The target is a transposase-associated domain-containing protein from Brassica: MSSGVYYRSWMDKPHLDPNTNLLTEEYVQGIGKFMRLVQQQPDAKSGMLRCPCSTCNNNKVIKEFDVWTHLYMKGFSRNYKVWYLHGEISF

The starting antibody Fv, numbered sequentially along each chain, is: VH: EVQLVQSGAEVKKPGSSVKVSCKASGGRFLVDVISWVRQAPGQGLEWMGGIDILTELINYAQKFQGRVTITADESTSTAYMELSSLRSEDTAVYYCARVFLFRPDLLDSWGQGTLVTVSS VL: NFMLTQPHSVSESPGKTVTISCTRSSGSIGDDYVYWYQQRPGSAPTTVIYRDNQRPSGVPDRFSGSIDSSSNSASLTISGLKTEDEADYYCQSYESSPYYAVFGGGTKLTVL

Computed backbone of the complex, before any changes:
């Protein structure tokens, strides 16, 4: 790990509780951190967002509303711990 | 099913403020956008602003910027809209409306509305 | 920054089909999801269409939404009209993310 990178261990855990089929609290807060980062970016007004879900794998740009749904259903792409494609700066 | 229950009707004098509440009943706010929309007598729907509950991002319509404050209390699943410097043209029914961002098919709803009457 | 324009009123007979238009003044109608609300006199609005063409649970399948990119408009279509469909109908969309809402002026539907 390079300096300034923090380890997001919650991304290594299942995003849904298998008994309730609801997001874990830790995962909800992680999605919140991601979406706050996105909302701070210069292109935040476009309404479109590169989708980091496990199926899109940062390869599709879709409506932001749909990214919320994808992250609930599919979780984040494995090993995308530093969100530099979304403007996060690693030091 | 989550229902939005708003605070009761209010009569206000010009120059005062009003704070309307919107509480989720039968559930809680989780990942929602809560919008505030008003309707003057005989008029259409007018968006005032909204709050993304999870990120706490707030947007206001330009017309109301500086007079409206939107807040939420996650622990009580209650959103608030406060409108200051009231005028007679602020007489309207004030609605809250909800979109559940994860599963928008499940929780779209409107509150019952709150009549605010501004008269001297 | 864009406006949504609806006809002021439409009317049609029971059993027939009506379409209410919602035309976007600038930018593309396809850039942002469109929502439709029904409001009966003295009542709060209720959602009849979300995300262009989806129905909430409990909304009859005779309500449908569509997008027409060539006319830069959205439409609410109500088939098999019933007298209980008499209401005001509003379209709504968003301008960019996050969620800055734009409402149409409303359409009064009369069922004669």
């Amino acid at each position: 790990m390079s300096s300034g990178v923090y380890y997001r261990s919650w991304m290594d855990k299942p995003h849904l509780d298998p008994n309730t089929n609801l997001l874990t609290e830790e995962y909800v807060q992680g999605i919140g951190k991601f979406m706050r980062l996105v909302q701070q970016q210069p292109d935040a007004k476009s309404g479109m967002l590169r989708c980091p879900c496990s199926t899109c794998n940062n390869n599709k740009v879709i409506k932001e509303f749909d990214v919320w749904t994808h992250l609930y259903m599919k979780g984040f792409s494995r090993n995308y711990k530093v969100w530099y494609l979304h403007g996060e700066i690693s030091f | 099913e989550v229902q939005l229950v708003q605070s009761g009707a209010e009569v206000k004098k010009p120059g005062s403020s009003v704070k309307v509440s919107c509480k989720a009943s039968g559930g809680r706010f989780l990942v929602d956008v809560i919008s505030w929309v008003r309707q003057a007598p005989g008029q259409g729907l007018e968006w005032m602003g909204g709050i993304d509950i999870l990120t706490e991002l707030i947007n206001y319509a330009q017309k109301f910027q500086g007079r409206v404050t939107i807040t939420a209390d996650e622990s009580t699943s209650t959103a608030y809209m406060e409108l200051s410097s009231l005028r007679s043209e602020d007489t309207a029914v004030y609605y809250c409306a909800r979109v559940f961002l994860f599963r928008p098919d499940l929780l779209d709803s409107w509150g019952q509305g709150t009549l605010v009457t501004v008269s001297s | 920054n864009f406006m949504l324009t609806q006809p002021h009123s439409v009317s049609e007979s029971p059993g027939k089909t009506v379409t209410i238009s919602c035309t976007r003044s600038s930018g593309s109608i396809g850039d942002d999801y469109v929502y439709w609300y029904q409001q009966r006199p003295g009542s709060a609005p209720t959602t009849v269409i979300y995300r262009d063409n989806q129905r909430p649970s409990g909304v009859p399948d005779r309500f449908s939404g569509s997008i027409d990119s060539s006319s830069n408009s959205a439409s609410l279509t109500i088939s098999g009209l019933k007298t209980e469909d008499e209401a005001d109908y509003y379209c709504q969309s968003y301008e960019s993310s996050p969620y800055y809402a734009v409402f149409g002026g409303g359409t009064k539907l009369t069922v004669l």

All structures and binding outcomes here are computed predictions, not measurements.

The first step models VH Phe102Gly with VL Gly30Asp, and the pair appears to impair binding severely. In the starting design, which serves as the template, VH Phe102 nestles among the target's Leu23, Ile31, Trp68 and Tyr72, while the VL Gly30 backbone hydrogen-bonds to target Lys63. The variant cannot be placed reliably, plausibly because glycine leaves that hydrophobic patch uncovered.

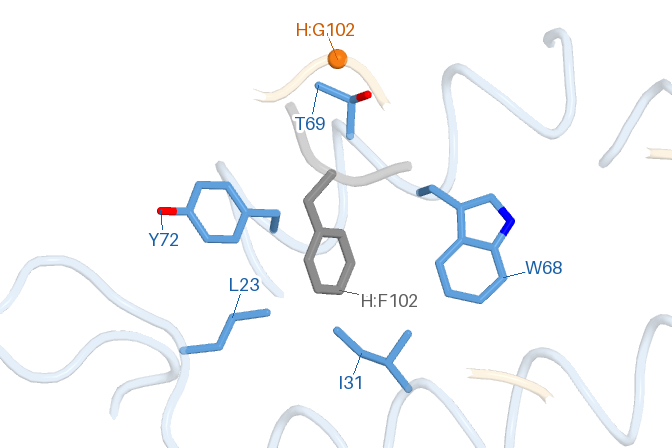
VH Phe102Gly is overlaid on the earlier pose near Leu23, Ile31, Trp68 and Tyr72, with old side chains gray, new ones orange and target residues blue. These views use one predicted model apiece and draw its polar contacts as dashes; the discussion ignores those that don't recur across predictions.

Against the template, the VH Leu101Asn and VL Ser96Trp variant loses heavily on predicted affinity. VH Leu101 lies against target Phe65 and Trp68, and VL Ser96 hydrogen-bonds to the backbone of target Lys45. No dependable pose emerges after the swaps. A polar amide may suit those rings poorly, or tryptophan may crowd the target's loop.

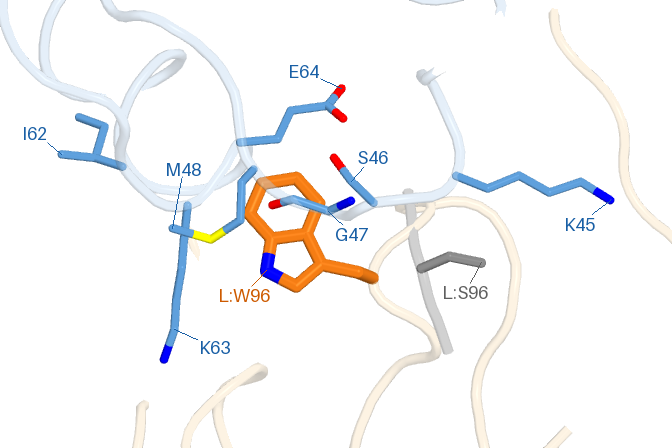
VL Ser96Trp is overlaid on the earlier pose beside target Lys45, Ser46 and Gly47.

VH Leu54Gly with VH Phe102Ser makes for a far worse predicted binder. VH Leu54 covers target Val28 and Gly32 and shares target Trp68 with VH Phe102. Shrinking both side chains probably removes much of the buried nonpolar surface, and the variant's position becomes uncertain.

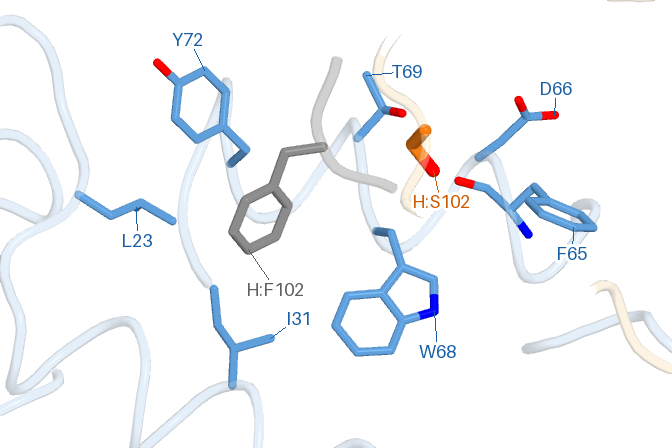
VH Phe102Ser is overlaid on the earlier pose among target Leu23, Ile31, Trp68 and Tyr72.

Modeled next are VL Ser96Asn and Ser97Gly, which appear to enhance binding. The hydrogen bond from VL position 96 moves from the backbone of target Lys45 to that of Ala44, and asparagine rests against both. VL Gly97 gives up serine's bond to target Glu64, while VL Tyr99 now leans on target Trp68. Glycine's flexibility may let the loop settle better, though neither swap is tested alone. Both enter the template.

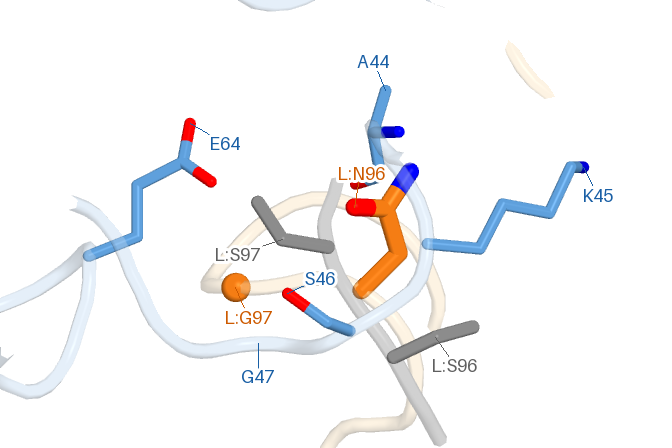
VL Ser96Asn and Ser97Gly appear with target Ala44, Lys45 and Glu64.

Against this new template, the VL Tyr94Trp and Asn96Asp variant roughly ties on predicted affinity. Either ring at VL position 94 meets target Phe65. VL Asp96 loses the bond to target Ala44 but stays against Lys45, and the VH Leu101 backbone gains a bond to target Thr69. These changes may offset each other, and the template stands.

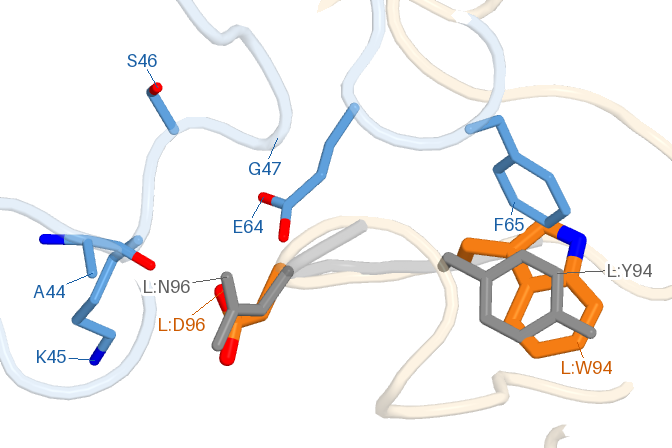
VL Tyr94Trp and Asn96Asp are shown with target Ala44, Lys45 and Phe65.

VH Val99Tyr with VH Phe102Asp is predicted to make a much worse binder. VH Tyr99 keeps valine's contact with target Phe65, but VH Asp102 only grazes target Tyr72 and loses the rest of the patch. Hydrogen bonds to target Gln39 also disappear. Burying a carboxylate among nonpolar groups is costly, which makes aspartate the likelier cause.

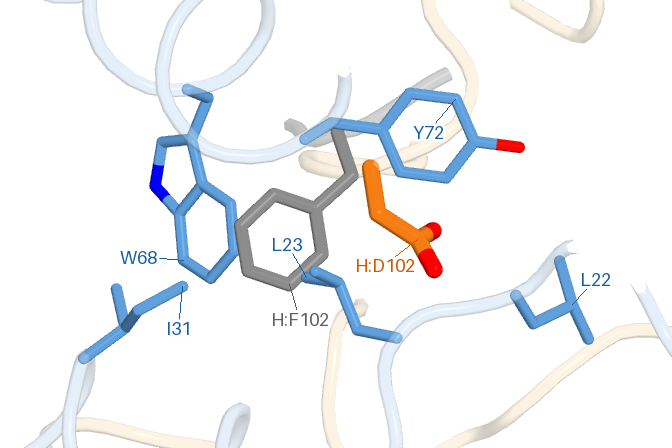
VH Phe102Asp is drawn with target Leu23, Ile31, Trp68 and Tyr72.

When VH Glu56Asp and VL Asn96Ser are modeled, binding appears essentially unaffected. Neither acid at VH position 56 holds a steady contact here, and VL Ser96 shifts its hydrogen bond back from target Ala44 to Lys45. The template stays, but the tie suggests that this asparagine is dispensable.

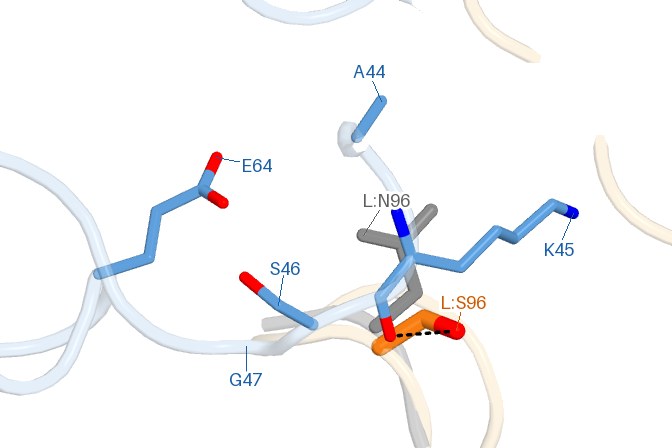
VL Asn96Ser appears beside target Ala44, Lys45 and Ser46.

The VL Arg51Ile and Pro98Phe variant loses badly to the template on computed affinity. VL Arg51 lies against target Phe65 and forms a salt bridge with Asp66, and isoleucine does neither. VL Phe98 keeps proline's contact with target Phe65 while trading Glu64 for Trp68. The new aromatic contact seemingly cannot repay the lost charge pair.

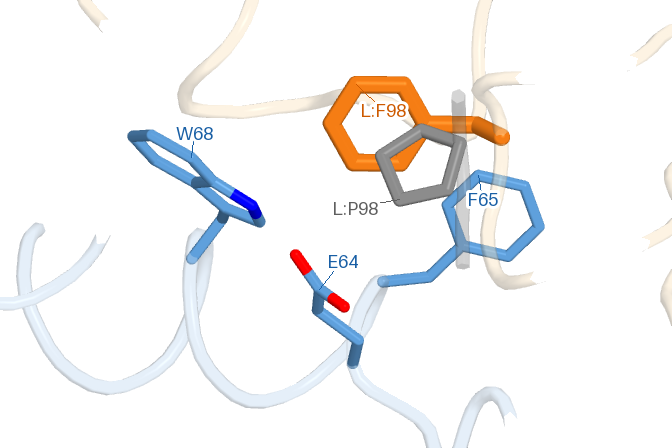
VL Pro98Phe is shown with target Glu64, Phe65 and Trp68.

VL Arg51Trp with VL Asn96Glu makes for a far weaker binder in the prediction. The template residues engage target Phe65, Asp66, Ala44 and Lys45, but the variant has no trustworthy pose to compare. Both replacements of VL Arg51 remove a positive charge beside target Asp66, a plausible shared cause.

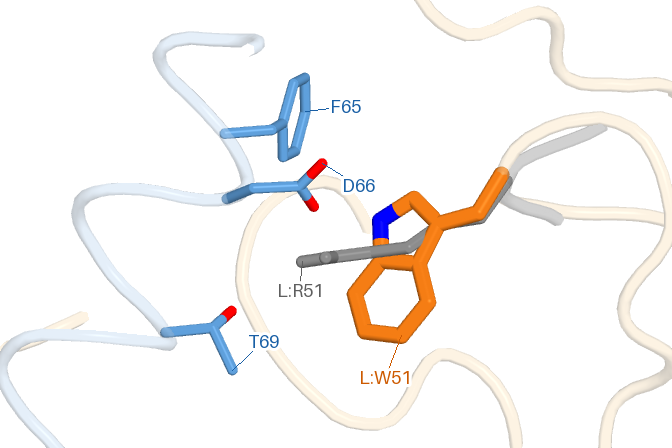
VL Arg51Trp is overlaid on the earlier pose near target Phe65, Asp66 and Thr69.

The next step models VH Val99Ala with VL Asn96Ser, and they appear to enhance binding greatly. VH Ala99 gives up valine's contact with target Phe65, and VL Ser96 merely brushes target Lys45. Meanwhile VH Pro104 reaches target Phe65, VH Phe100 meets Tyr72 and VH Thr55 meets Trp68, although a hydrogen bond is lost at both target Gln39 and Lys63. Since the same serine swap features in an earlier tie, alanine is the likelier contributor, perhaps by giving its loop room to settle against the target's helix. Both swaps join the template.

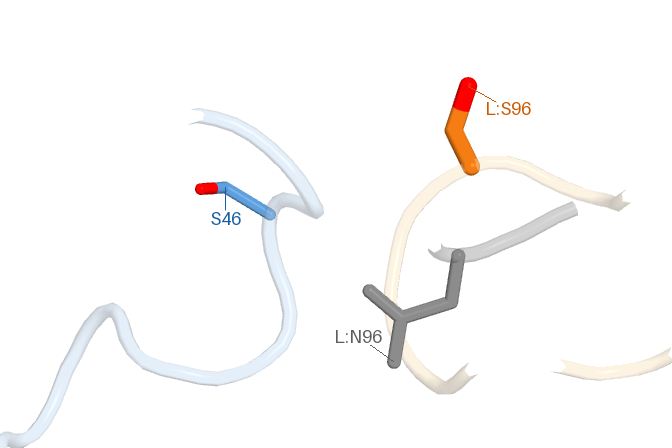
VL Asn96Ser appears near target Ser46, with the old binder overlaid on the new pose.

Against the updated template, the VH Val31Ile and VL Gly97Asp variant loses by a wide margin on predicted affinity. VH Val31 only skims target Val28, whereas VL Gly97 bonds backbone to backbone with target Lys45. The variant finds no convincing pose. Aspartate may fit that close approach poorly, though isoleucine's extra bulk could also matter.

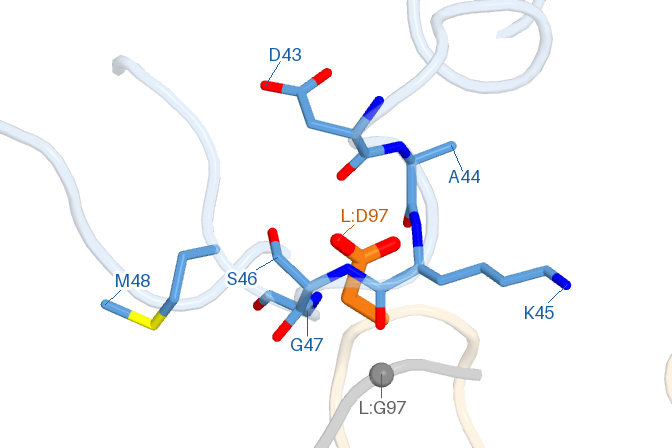
VL Gly97Asp is overlaid on the earlier pose beside target Asp43, Lys45 and Gly47.

Modeled together, VL Asp32Gln and Tyr99Trp appear to leave binding about the same. VL position 32 stays at the fringe, near target Lys63. VL Trp99 loses tyrosine's hydrogen bond to target Glu64 and its contacts with Glu64 and Phe65. The contacts do not explain why this costs so little, and neither swap is kept.

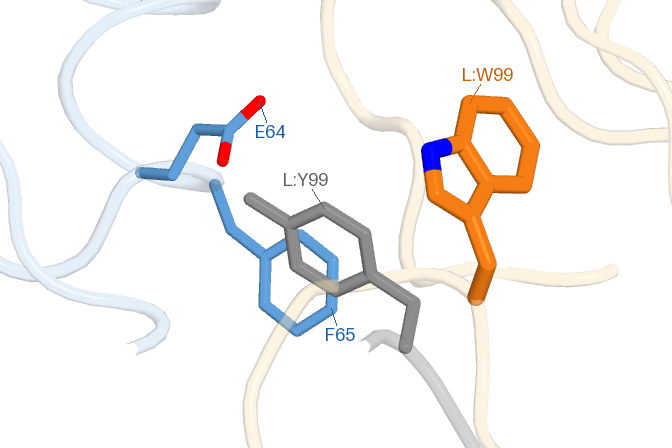
VL Tyr99Trp is drawn with target Glu64 and Phe65.

VH Phe102Asn with VL Asp31Ser makes for a worse predicted binder. VL position 31 keeps its backbone bond to target Lys63. VH Asn102 still touches target Tyr72 and bonds to Thr69 through its backbone, but lets go of Leu23, Ile31 and Trp68. That partial hold may explain why the loss is milder than in the other steps that replace this phenylalanine.

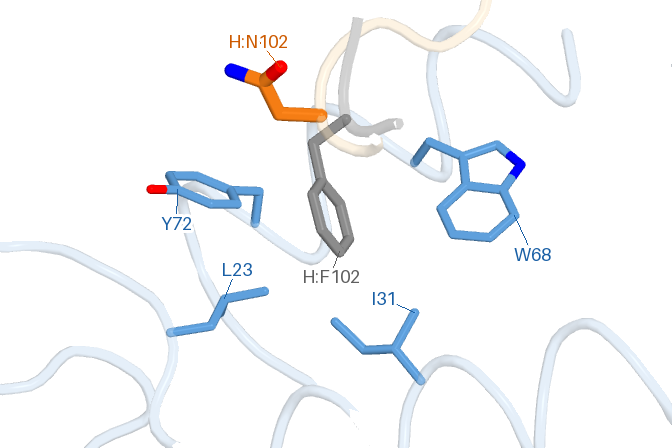
VH Phe102Asn appears with target Leu23, Ile31, Trp68 and Tyr72.

The VL Tyr33Leu and Tyr94Phe variant falls far behind the template on computed affinity. VL Tyr33 rests on target Lys63 and hydrogen-bonds to Asp66, while VL Tyr94 lies against target Phe65. Neither replacement keeps a steady contact. Both swaps remove a hydroxyl and one removes a ring, so polar bonding and shape may both contribute.

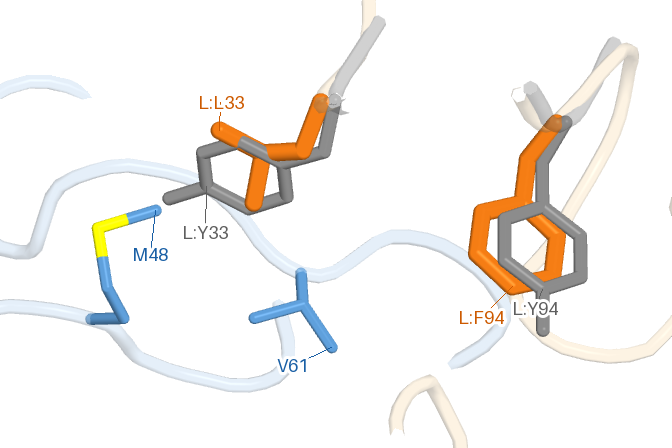
VL Tyr33Leu and Tyr94Phe appear with target Met48 and Val61, the old binder overlaid on the new pose.

VH Asp52Val with VL Gly97Ser makes for an essentially unchanged binder, as predicted. VH Val52 sheds only faint contacts with target Gln39 and Trp68. VL Ser97 loses the backbone bond to target Lys45, but VL Ser96 gains one to target Gly47, which may compensate. The template is retained.

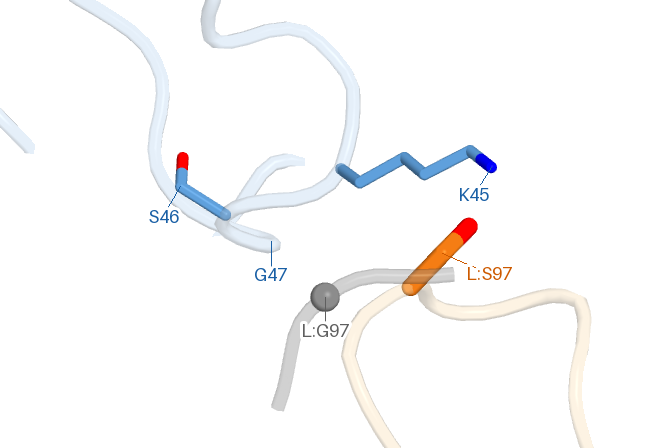
VL Gly97Ser is shown beside target Lys45, Ser46 and Gly47.

Modeling VL Asp32Asn with VL Gly97Ser suggests sharply impaired binding. VL Asn32 remains peripheral, while VL Ser97 loses the bond to target Lys45 and ends up near Val38 and Gln39. VH Thr55 releases target Gln39, and VH Phe100 leaves target Tyr72, suggesting that the whole binder shifts. The same serine is tolerated in the previous step, so the lost charge or the combination may be responsible.

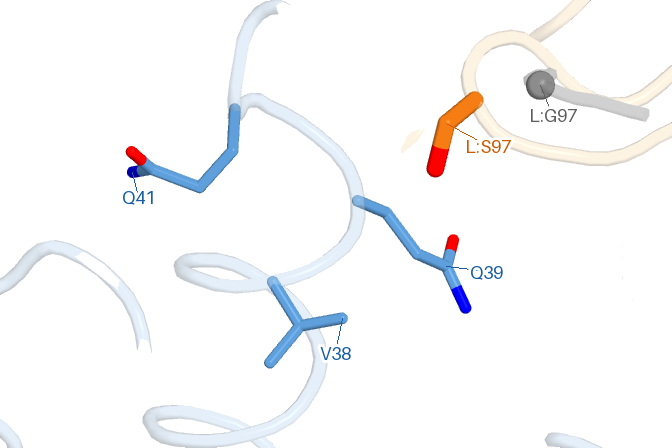
VL Gly97Ser appears near target Val38, Gln39 and Gln41, with the old binder overlaid on the new pose.

The best design overall is the template that emerges from VH Val99Ala and VL Asn96Ser: VH: EVQLVQSGAEVKKPGSSVKVSCKASGGRFLVDVISWVRQAPGQGLEWMGGIDILTELINYAQKFQGRVTITADESTSTAYMELSSLRSEDTAVYYCARAFLFRPDLLDSWGQGTLVTVSS VL: NFMLTQPHSVSESPGKTVTISCTRSSGSIGDDYVYWYQQRPGSAPTTVIYRDNQRPSGVPDRFSGSIDSSSNSASLTISGLKTEDEADYYCQSYESGPYYAVFGGGTKLTVL

Because VL position 96 returns to serine, it differs from the start only by VH Val99Ala and VL Ser97Gly. It is predicted to bind far better, with a confidently modeled interface.

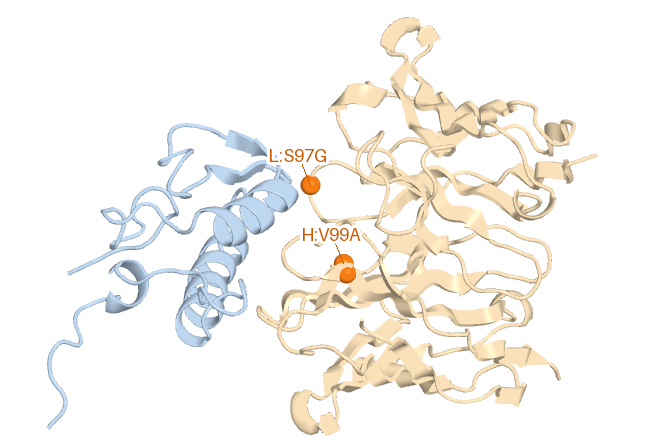
The final complex shows the target in pale blue, the binder in pale orange and side chains that differ from the start as orange spheres.

The predictions favor a binder that covers the nonpolar face of the target's helices. An aromatic VH Phe102 spans target Leu23, Ile31, Trp68 and Tyr72, supported by hydrophobic VH Leu54, Phe100, Leu101 and Pro104, while a ring at VL position 94 meets target Phe65. Around this core they favor matched polar partners: positive VL Arg51 and hydroxyl-bearing VL Tyr33 for target Asp66, and VH Thr55 for target Gln39. In the final model, VH Arg28 and Glu56 also form salt bridges with target Glu25 and Arg36, respectively.

Small residues are favored at VH position 99 and VL position 97, apparently because they help their neighbors fit. Since every swap comes paired with another, individual effects remain inferences. With that caution, the predictions argue against tiny or polar replacements in the hydrophobic core, removing the charge at VL position 51, and giving up the tyrosines at VL positions 33 and 94 together.